Reading a nanobody interface on a bacterial toxin, one edit at a time

The target is a protein annotated simply as a toxin, from the Rhizobium/Agrobacterium group of bacteria. The chain used here may be one domain of a longer protein.

Target sequence: MSGKSYRVTEIARLDVEDIGRYTNKTWGKRQRNDYLRALFIRFEFLAEFPYSGQKHDHIREGLFGFSEGAHVIFYRINAGGIDILRVLHQRMSLVTAPIK

The site is a mixed surface. Its helices supply a greasy strip of F40, I41 and F45, with the charged residues R37, R42, E44 and E48 around it. The strands add Y6, F66, S67 and E68, and the loops add M1, S2, K4, F49, Y51 and S52. A binder therefore meets oily patches with both positive and negative charges close by.

The binder is a nanobody, a single antibody domain that usually recognizes its target through three loops, CDR1, CDR2 and CDR3. The scaffold between them is called the framework.

Starting binder: QVQLVESGGGSVQAGGSLRLSCAASGYIGGVYIYGWFRQAPGKEREGVAALEPSKDKTYYADSVKGRFTVSLDNAKNTVYLQMNSLKPEDTALYYCAALEPSGGYSRGSSPFSYWGQGTQVTVSA

A model of the two together, with the target as the first chain:
């Protein structure tokens, strides 16, 4: 059944690629695959339930964040679903890893 | 495979309440998330509420937050949607859905693999 969708910014794509490399080196291929699968399923979920995240208007107007594993998915809502803006480790400073 | 059957829809005046039920059967142990969706005529389907049983987490559309409550009765394998303070804008066909990721998820498709037939909710002014 057709529904809402997500788009991934170039920077967020690189974030996901970095996560994949780190988890593969640290935990191996199976764990990396499971983690990335969970992450992509969560992107699809957020496209359908975009208000599930926490509002971060103090950082950027319209910004939402949703924790998945050790990372926070930062996204913005649009008419067709969401834009995935960044996927950052939960300990990263948003000042040093800005969201556009 | 999971079967979902909704019930509890009907007509109600604005400000009223309804409780929708979604009876789940089959192999339900693999369900990650139960979701309620709705679709009004001429509009796109939208997610209304979701429940993630293993994490005891619930999620809501902004338009229903504080008015709707999703819950699960494990003994009956039934998901409920309690709808309070109903508005005419809540008029729609309501669907129950289940996300079970081992069922062949692919990127770009809904991860909710199982859907009920829907139950109509009509709220008059």
């Amino acid at each position: 059944m057709s529904g809402k969708s997500y788009r991934v910014t170039e920077i967020a794509r690189l974030d996901v690629e970095d996560i994949g490399r780190y988890t593969n080196k640290t935990w191996g291929k199976r764990q990396r695959n499971d983690y990335l699968r969970a992450l992509f399923i969560r992107f699809e979920f957020l496209a359908e339930f975009p208000y599930s995240g926490q509002k971060h208007d103090h950082i950027r107007e319209g910004l939402f964040g949703f924790s998945e594993g050790a990372h926070v998915i930062f996204y913005r809502i649009n008419a067709g679903g969401i834009d995935i803006l960044r996927v950052l480790h939960q300990r990263m400073s948003l000042v040093t890893a800005p969201i556009k | 495979q999971v079967q979902l059957v909704e019930s509890g829809g009907g007509s109600v005046q604005a400000g009223g309440s309804l409780r929708l039920s979604c009876a789940a059967s089959g192999y339900i142990g693999g369900v990650y998330i139960y979701g309620w969706f709705r679709q009004a005529p001429g509009k796109e389907r939208e997610g209304v509420a979701a429940l993630e049983p293993s994490k005891d987490k619930t999620y809501y559309a902004d338009s229903v937050k504080g008015r709707f409550t999703v819950s699960l009765d494990n003994a009956k394998n039934t998901v409920y949607l309690q709808m309070n303070s109903l508005k005419p804008e809540d008029t729609a066909l309501y669907y129950c859905a289940a996300l079970e990721p081992s069922g062949g998820y692919s990127r770009g498709s809904s991860p909710f693999s199982y859907w009920g037939q829907g139950t109509q909710v009509t709220v008059s002014a």

Residues are numbered straight along each chain, not by an antibody scheme. Some framework residues also touch the target: the binder's F37 rests against the target's E48 and F49, its E44 forms a salt bridge with the target's K4, and its D62 lies against the target's Y51.

All the structures and binding outcomes below are computed; none has been measured. Each mutant is compared with the reference, meaning the best design so far, and its edits are kept only if it is predicted to bind better.

1. Problem: Would you expect A50L in CDR2 together with L99E in CDR3 to loosen this binder's hold on the target?
Solution: Yes, the predicted hold loosens greatly, and the reference stays as it was. In the reference, A50 sits against the target's F45 and F49, while L99 covers the target's I41. For the mutant, the model finds no placement it trusts, so the new contacts can't be read. A likely factor is that E99 puts a negative charge where an oily side chain had met oily I41, but A50L changed too, and the two effects can't be separated.

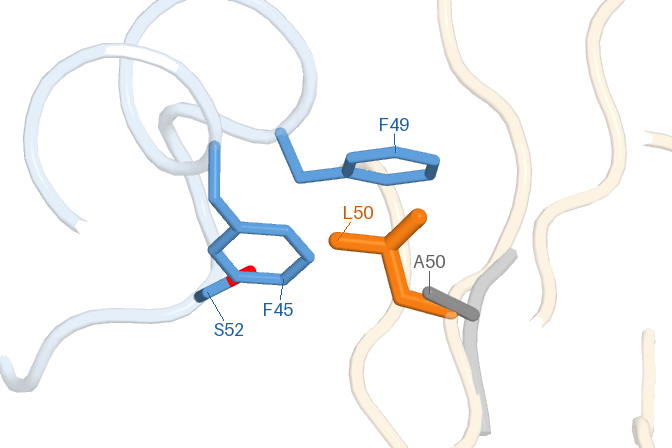
Close-up of A50L laid onto the earlier design's pose, with the old side chain in gray, the new one in orange and the target's F45, F49 and S52 in blue. In every panel, a dashed line is a polar contact in that particular model; the text counts only contacts that most of the models share.

2. Problem: Would you be so kind as to tell me whether the mutant with D56G in CDR2 and R107L in CDR3 binds more tightly or more loosely than the reference?
Solution: Neither; it is predicted to bind about as well, and the edits are not kept. D56 has no steady contact with the target, and neither does G56. R107 lies against the target's Y6, and L107 does the same while also reaching F40. Leucine is oily, which probably suits those two aromatic neighbors, yet the extra contact brings no predicted gain.

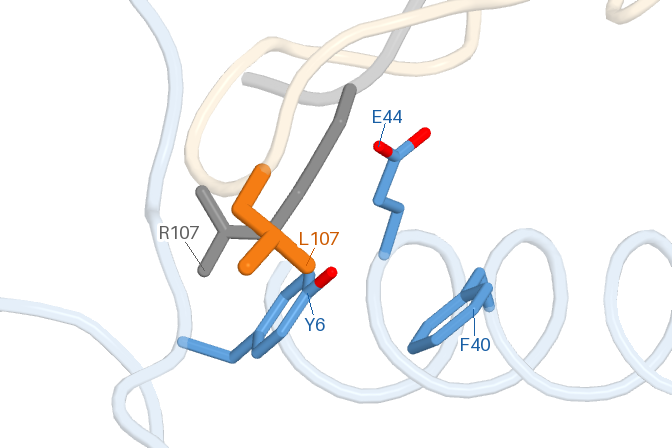
Close-up of R107L with the target's Y6, F40 and E44.

3. Problem: Does pairing Y59F in CDR2 with P101R in CDR3 improve binding to the target?
Solution: No, binding is predicted to get worse, so the reference stands. F59 keeps all of Y59's neighbors on the target: F45, S52 and F66. The visible change is at position 101, where P101's backbone hydrogen bond to the target's R37 disappears and R101 only grazes R37 and I41. Placing a positive arginine near the positive R37 is probably unhelpful, though the loss of Y59's hydroxyl may also count.

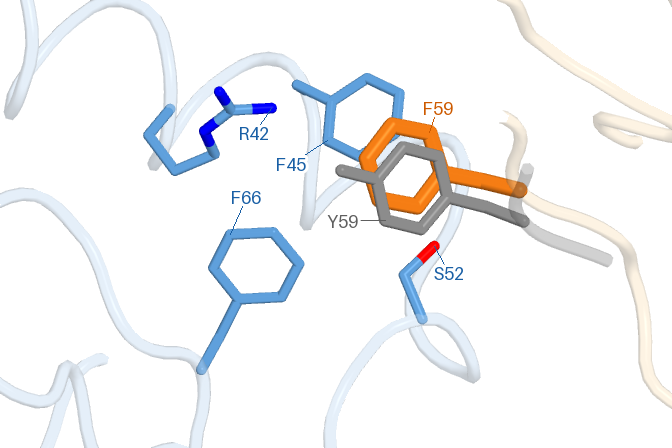
Close-up of Y59F with the target's R42, F45, S52 and F66.

4. Problem: Does L99R, a single edit in CDR3, compromise recognition of the target?
Solution: No, predicted recognition is essentially unaffected. With no gain, the reference keeps L99. Leucine lies against the target's I41, and so does the arginine that replaces it. Arginine carries a charge, but it also has a long carbon chain, which can plausibly cover an oily neighbor much as leucine does.

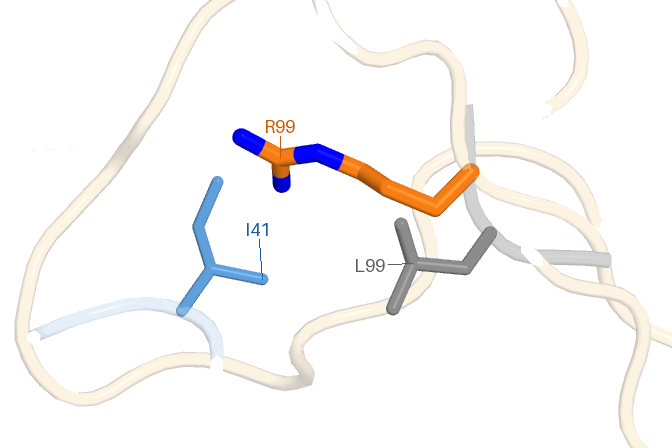
Close-up of L99R with the target's I41.

5. Problem: Would you expect G35Y in CDR1 and Y105Q in CDR3 to loosen the binder's grip?
Solution: Yes, the predicted grip loosens, and neither edit is kept. Y35 gains contact with the target's F45 and F49, and the backbone of the binder's G47 picks up a hydrogen bond to the target's E48. Against that, Y105 had touched I41 and E44 and hydrogen-bonded to E44, whereas Q105 holds nothing steadily. The binder's F37 and F112 both lose F49, and A50 loses F45. The likely reading is that a bulky ring in place of glycine disturbs its neighbors while the loss of an aromatic at 105 removes an anchor, but the shares are unknown.

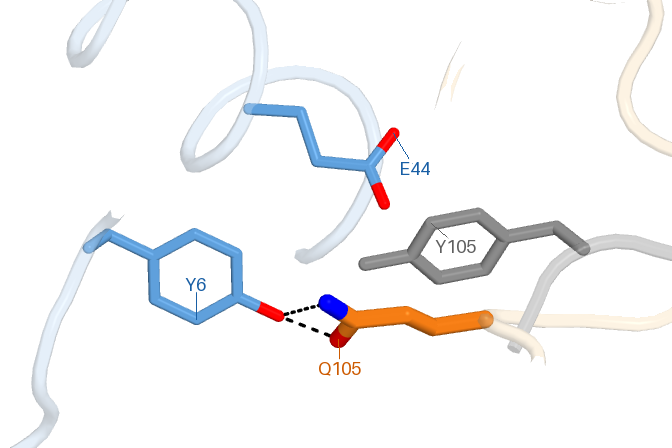
Close-up of Y105Q, with the old binder laid onto the new pose, and the target's Y6 and E44.

6. Problem: Is the mutant carrying A50S in CDR2 and P101H in CDR3 a tighter or a looser binder than the reference?
Solution: Looser, according to the prediction, so the reference is unchanged. A50 touches the target's F45 and F49, but S50 keeps only F49. At 101 the backbone hydrogen bond to R37 goes, leaving H101 with a faint brush against R37 and I41. The binder's Y95 gains contact with the target's M1, which evidently doesn't make up the difference. Serine is more polar than alanine, a plausible drawback beside two phenylalanines, though P101H may share the blame.

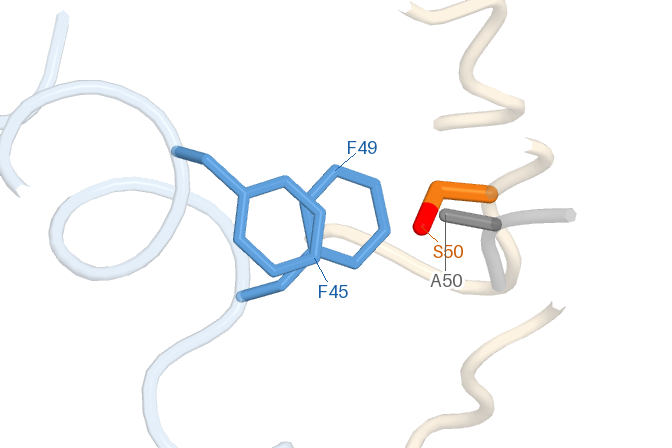
Close-up of A50S with the target's F45 and F49.

7. Problem: Does the CDR3 pair Y105L and F112T improve binding?
Solution: No, predicted binding gets worse, and both edits are dropped. Y105 had been in contact with the target's I41 and E44, with a hydrogen bond to E44, and F112 had rested on F45 and F49. Neither L105 nor T112 makes a steady contact. The whole binder shifts in the model, and L99 lets go of I41 as well. Losing two aromatic side chains at once probably leaves CDR3 short of oily surface, but the pair can't say which loss matters more.

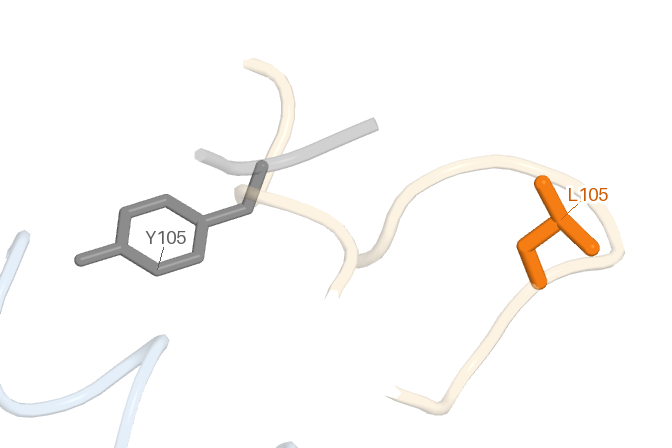
Close-up of Y105L, with the old binder laid onto the new pose.

8. Problem: Does Y59Q, alone in CDR2, compromise recognition of the target?
Solution: Yes, and the predicted damage is large; the reference keeps Y59. That tyrosine lies against the target's F45, S52 and F66. With glutamine there, the model no longer settles on a dependable pose, so no replacement contacts can be described. Since this is the only edit, the loss belongs to position 59. Glutamine is polar and has no ring, which likely makes it a poor partner for two phenylalanines.

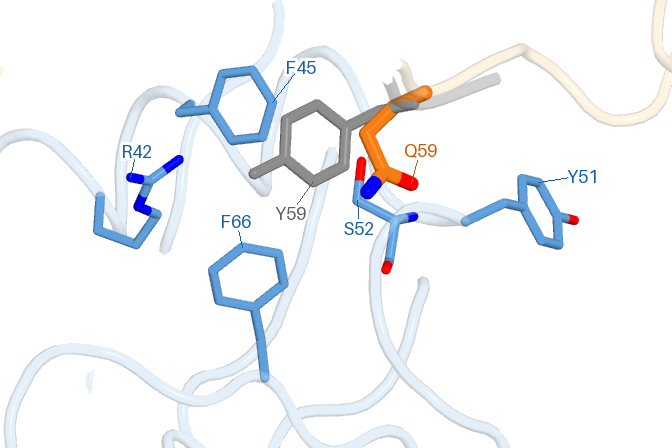
Close-up of Y59Q with the target's R42, F45, Y51, S52 and F66.

9. Problem: Would L99Q and P111F, both in CDR3, be expected to weaken the binder's hold?
Solution: Yes, a weaker hold is predicted, and the reference carries on without them. P111 rests on the target's E44, and F111 spreads further, touching I41, E44 and F45. Meanwhile Q99 loses the contact that L99 had with I41. More contact at one position thus comes with a worse result overall. Glutamine's polarity is a poor match for I41, which may be part of the reason, but P111F can't be cleared.

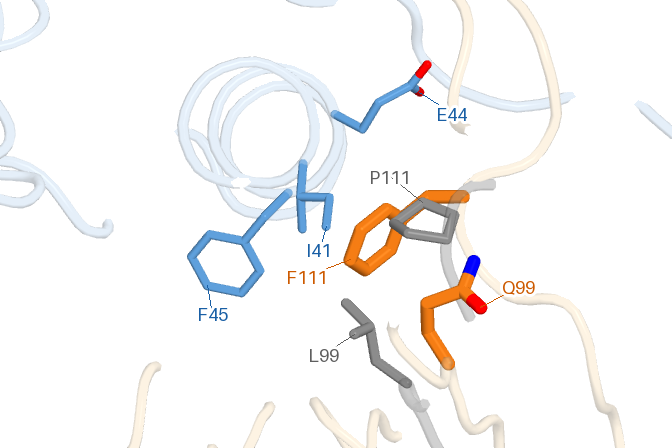
Close-up of P111F and L99Q with the target's I41, E44 and F45.

10. Problem: Could you tell me whether P101T in CDR3 makes the binder hold more tightly or more loosely than the reference does?
Solution: Neither, as far as the prediction can tell, so P101 stays. The backbone hydrogen bond from P101 to the target's R37 is gone, and T101 makes only slight contact with R37 and I41. As a lone edit, this suggests that the hydrogen bond is not essential by itself. Threonine is small, which may be why the loop accepts it.

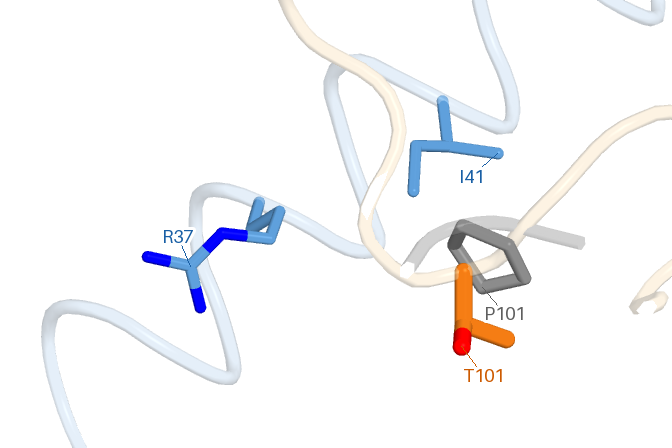
Close-up of P101T with the target's R37 and I41.

11. Problem: Does I28T in CDR1 improve binding to the target?
Solution: Yes, it is predicted to bind better, and T28 becomes part of the reference. Neither I28 nor T28 has a steady contact with the target, so the contacts don't explain the gain. An indirect effect on the loop is possible, but nothing here shows one.

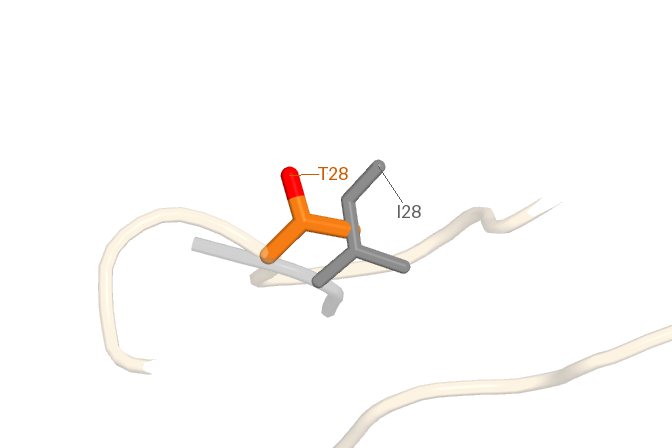
Close-up of I28T.

12. Problem: Does combining Y59I in CDR2 with R107Y in CDR3 compromise recognition?
Solution: Yes, severely, by the model's estimate, and the reference is kept. There, Y59 covers the target's F45, S52 and F66, and R107 lies on F40. The mutant has no pose firm enough to interpret. Isoleucine is oily but lacks a ring, so an aromatic side chain may be what position 59 needs; R107Y came along too, however, and its share is unknown.

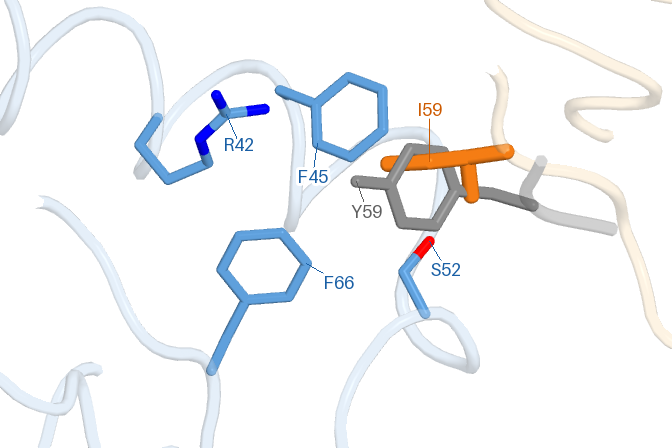
Close-up of Y59I with the target's R42, F45, S52 and F66.

13. Problem: Would you expect S109N, a lone edit in CDR3, to loosen the hold on the target?
Solution: Yes, the hold is predicted to loosen, and S109 remains. S109 itself only skims the target's E44, and N109 has no steady contact. The larger changes are nearby: Y105 loses I41, the backbone of G108 loses its hydrogen bond to E44, and F112 loses F45. Asparagine is bulkier than serine, and that extra size may be enough to unsettle the loop.

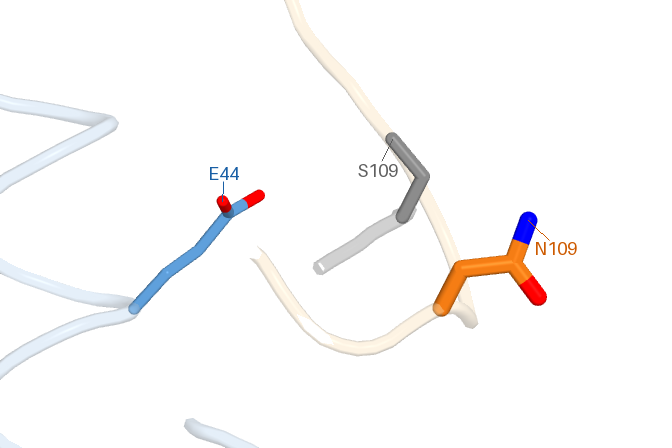
Close-up of S109N with the target's E44.

14. Problem: Is P101Y in CDR3 predicted to give a tighter or a looser binder than the reference?
Solution: Looser, so P101 is retained. In the current reference P101 lightly touches the target's R37 and I41, and Y101 keeps only a trace of R37. G108's backbone hydrogen bond to E44 and F112's contact with F45 are lost too. Tyrosine is far larger than proline, and its bulk probably disturbs the loop.

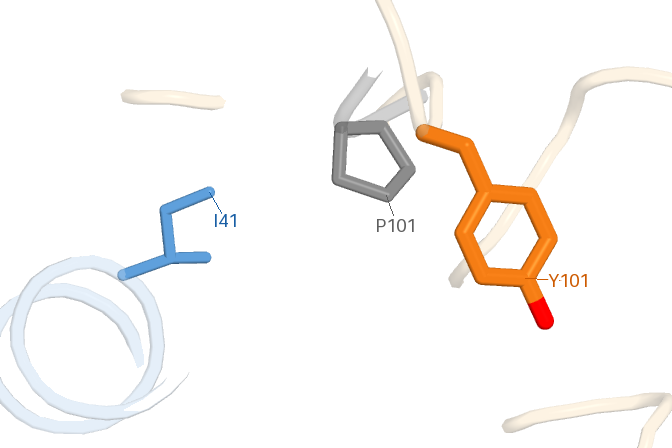
Close-up of P101Y with the target's I41.

15. Problem: Does the CDR3 pair P101V and S110G improve binding?
Solution: No, binding is predicted to be worse, and the reference doesn't change. V101 keeps a marginal touch on the target's R37 but loses the one on I41. Position 110 has no steady contact before or after. These small differences hardly account for the result. Glycine is the most flexible residue, so S110G may loosen the loop, but the two edits weren't tested apart.

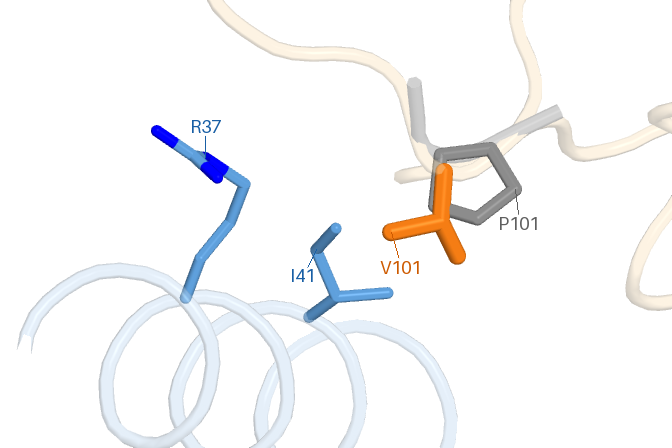
Close-up of P101V with the target's R37 and I41.

16. Problem: Does K57Q in CDR2 together with G104S in CDR3 compromise recognition of the target?
Solution: No, recognition is predicted to improve, and both edits join T28 in the reference. None of the four residues, old or new, has a steady contact with the target. The contacts therefore give no reason for the gain, nor any way to divide it between the edits.

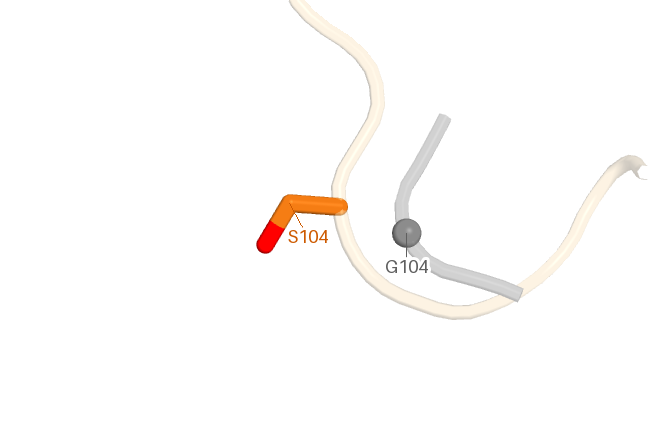
Close-up of G104S.

17. Problem: Would E52I, a single edit in CDR2, be expected to loosen the binder's hold?
Solution: Yes, and the predicted loss is large, so E52 stays. This glutamate forms a salt bridge with the target's R42. Isoleucine has no charge to offer in return, and the model can't place the mutant with confidence. Leaving a positive arginine without its negative partner is the likely cause.

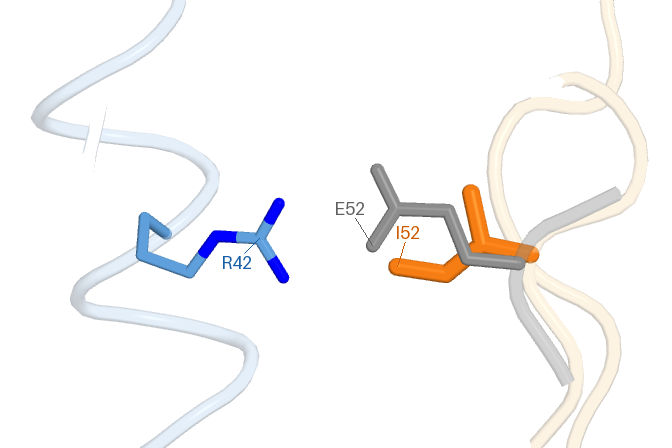
Close-up of E52I with the target's R42.

18. Problem: Would you kindly say whether Y32L in CDR1 with Y105W in CDR3 binds more tightly or more loosely than the reference?
Solution: More tightly, the model predicts, and both edits are kept. Y32 had rested on the target's I41, and L32 has no steady contact. Y105 had touched F40 and hydrogen-bonded to E44. W105 gives up that hydrogen bond but lies against R37, F40 and I41, while P111 also gains I41. Tryptophan's large aromatic surface probably suits this oily strip, though the part played by Y32L remains open.

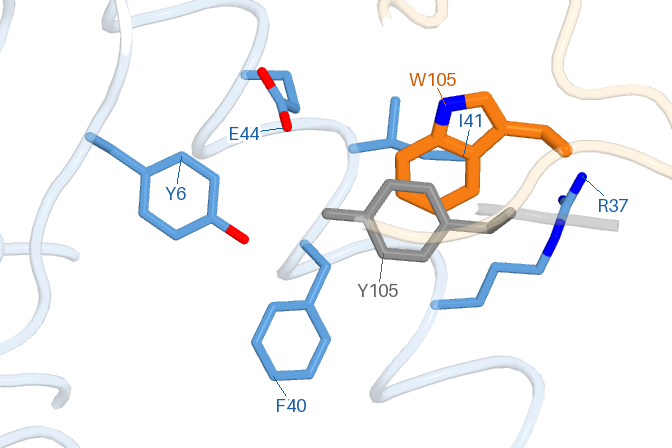
Close-up of Y105W with the target's Y6, R37, F40, I41 and E44.

The last reference is the best design overall. It carries I28T, Y32L, K57Q, G104S and Y105W, and is predicted to bind far better than the starting binder, with a confidently modelled interface.

Final binder: QVQLVESGGGSVQAGGSLRLSCAASGYTGGVLIYGWFRQAPGKEREGVAALEPSKDQTYYADSVKGRFTVSLDNAKNTVYLQMNSLKPEDTALYYCAALEPSGSWSRGSSPFSYWGQGTQVTVSA

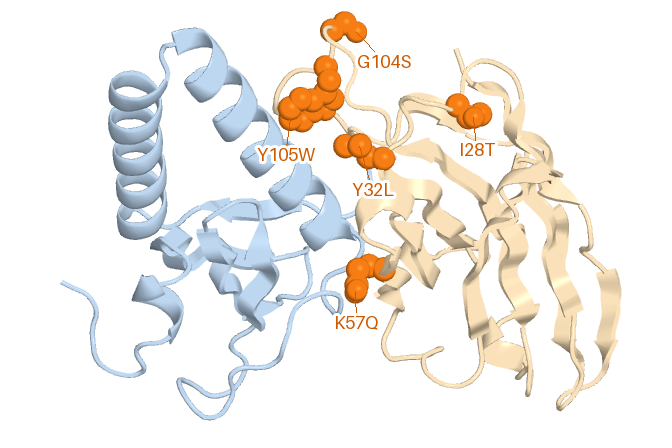
The whole final complex, with the target in pale blue, the binder in pale orange and the side chains that differ from the start shown as orange spheres.

What does this target want from a binder? The predictions favor aromatic side chains over its oily patches. Position 59 is the clearest case: tyrosine covers F45, S52 and F66, and glutamine alone is very costly. Isoleucine also fared badly, though in company, and phenylalanine kept the contacts in a pair that still lost ground. Position 105 appears to want a broad aromatic, since tryptophan came with a gain while glutamine and leucine came with losses, always alongside another edit. F112 looks worth keeping for F45 and F49, with the same caution.

Charge matters at position 52, where a glutamate facing the target's R42 is strongly favored over an oily residue. Position 50 seems best left as a small, nonpolar alanine, although both replacements were tested in pairs. At 99, the predictions favor a side chain that can cover I41: leucine and arginine do, glutamine doesn't, and a glutamate there accompanied a severe loss.

The rest of CDR3 calls for restraint. Position 101 tolerates threonine but not tyrosine, and even the small change S109N is unfavorable. Extra contact is no guarantee either, as P111F and G35Y showed within their pairs. Finally, I28T, and K57Q with G104S, were predicted to help without touching the target, so positions away from the interface deserve testing even when the contacts can't say why.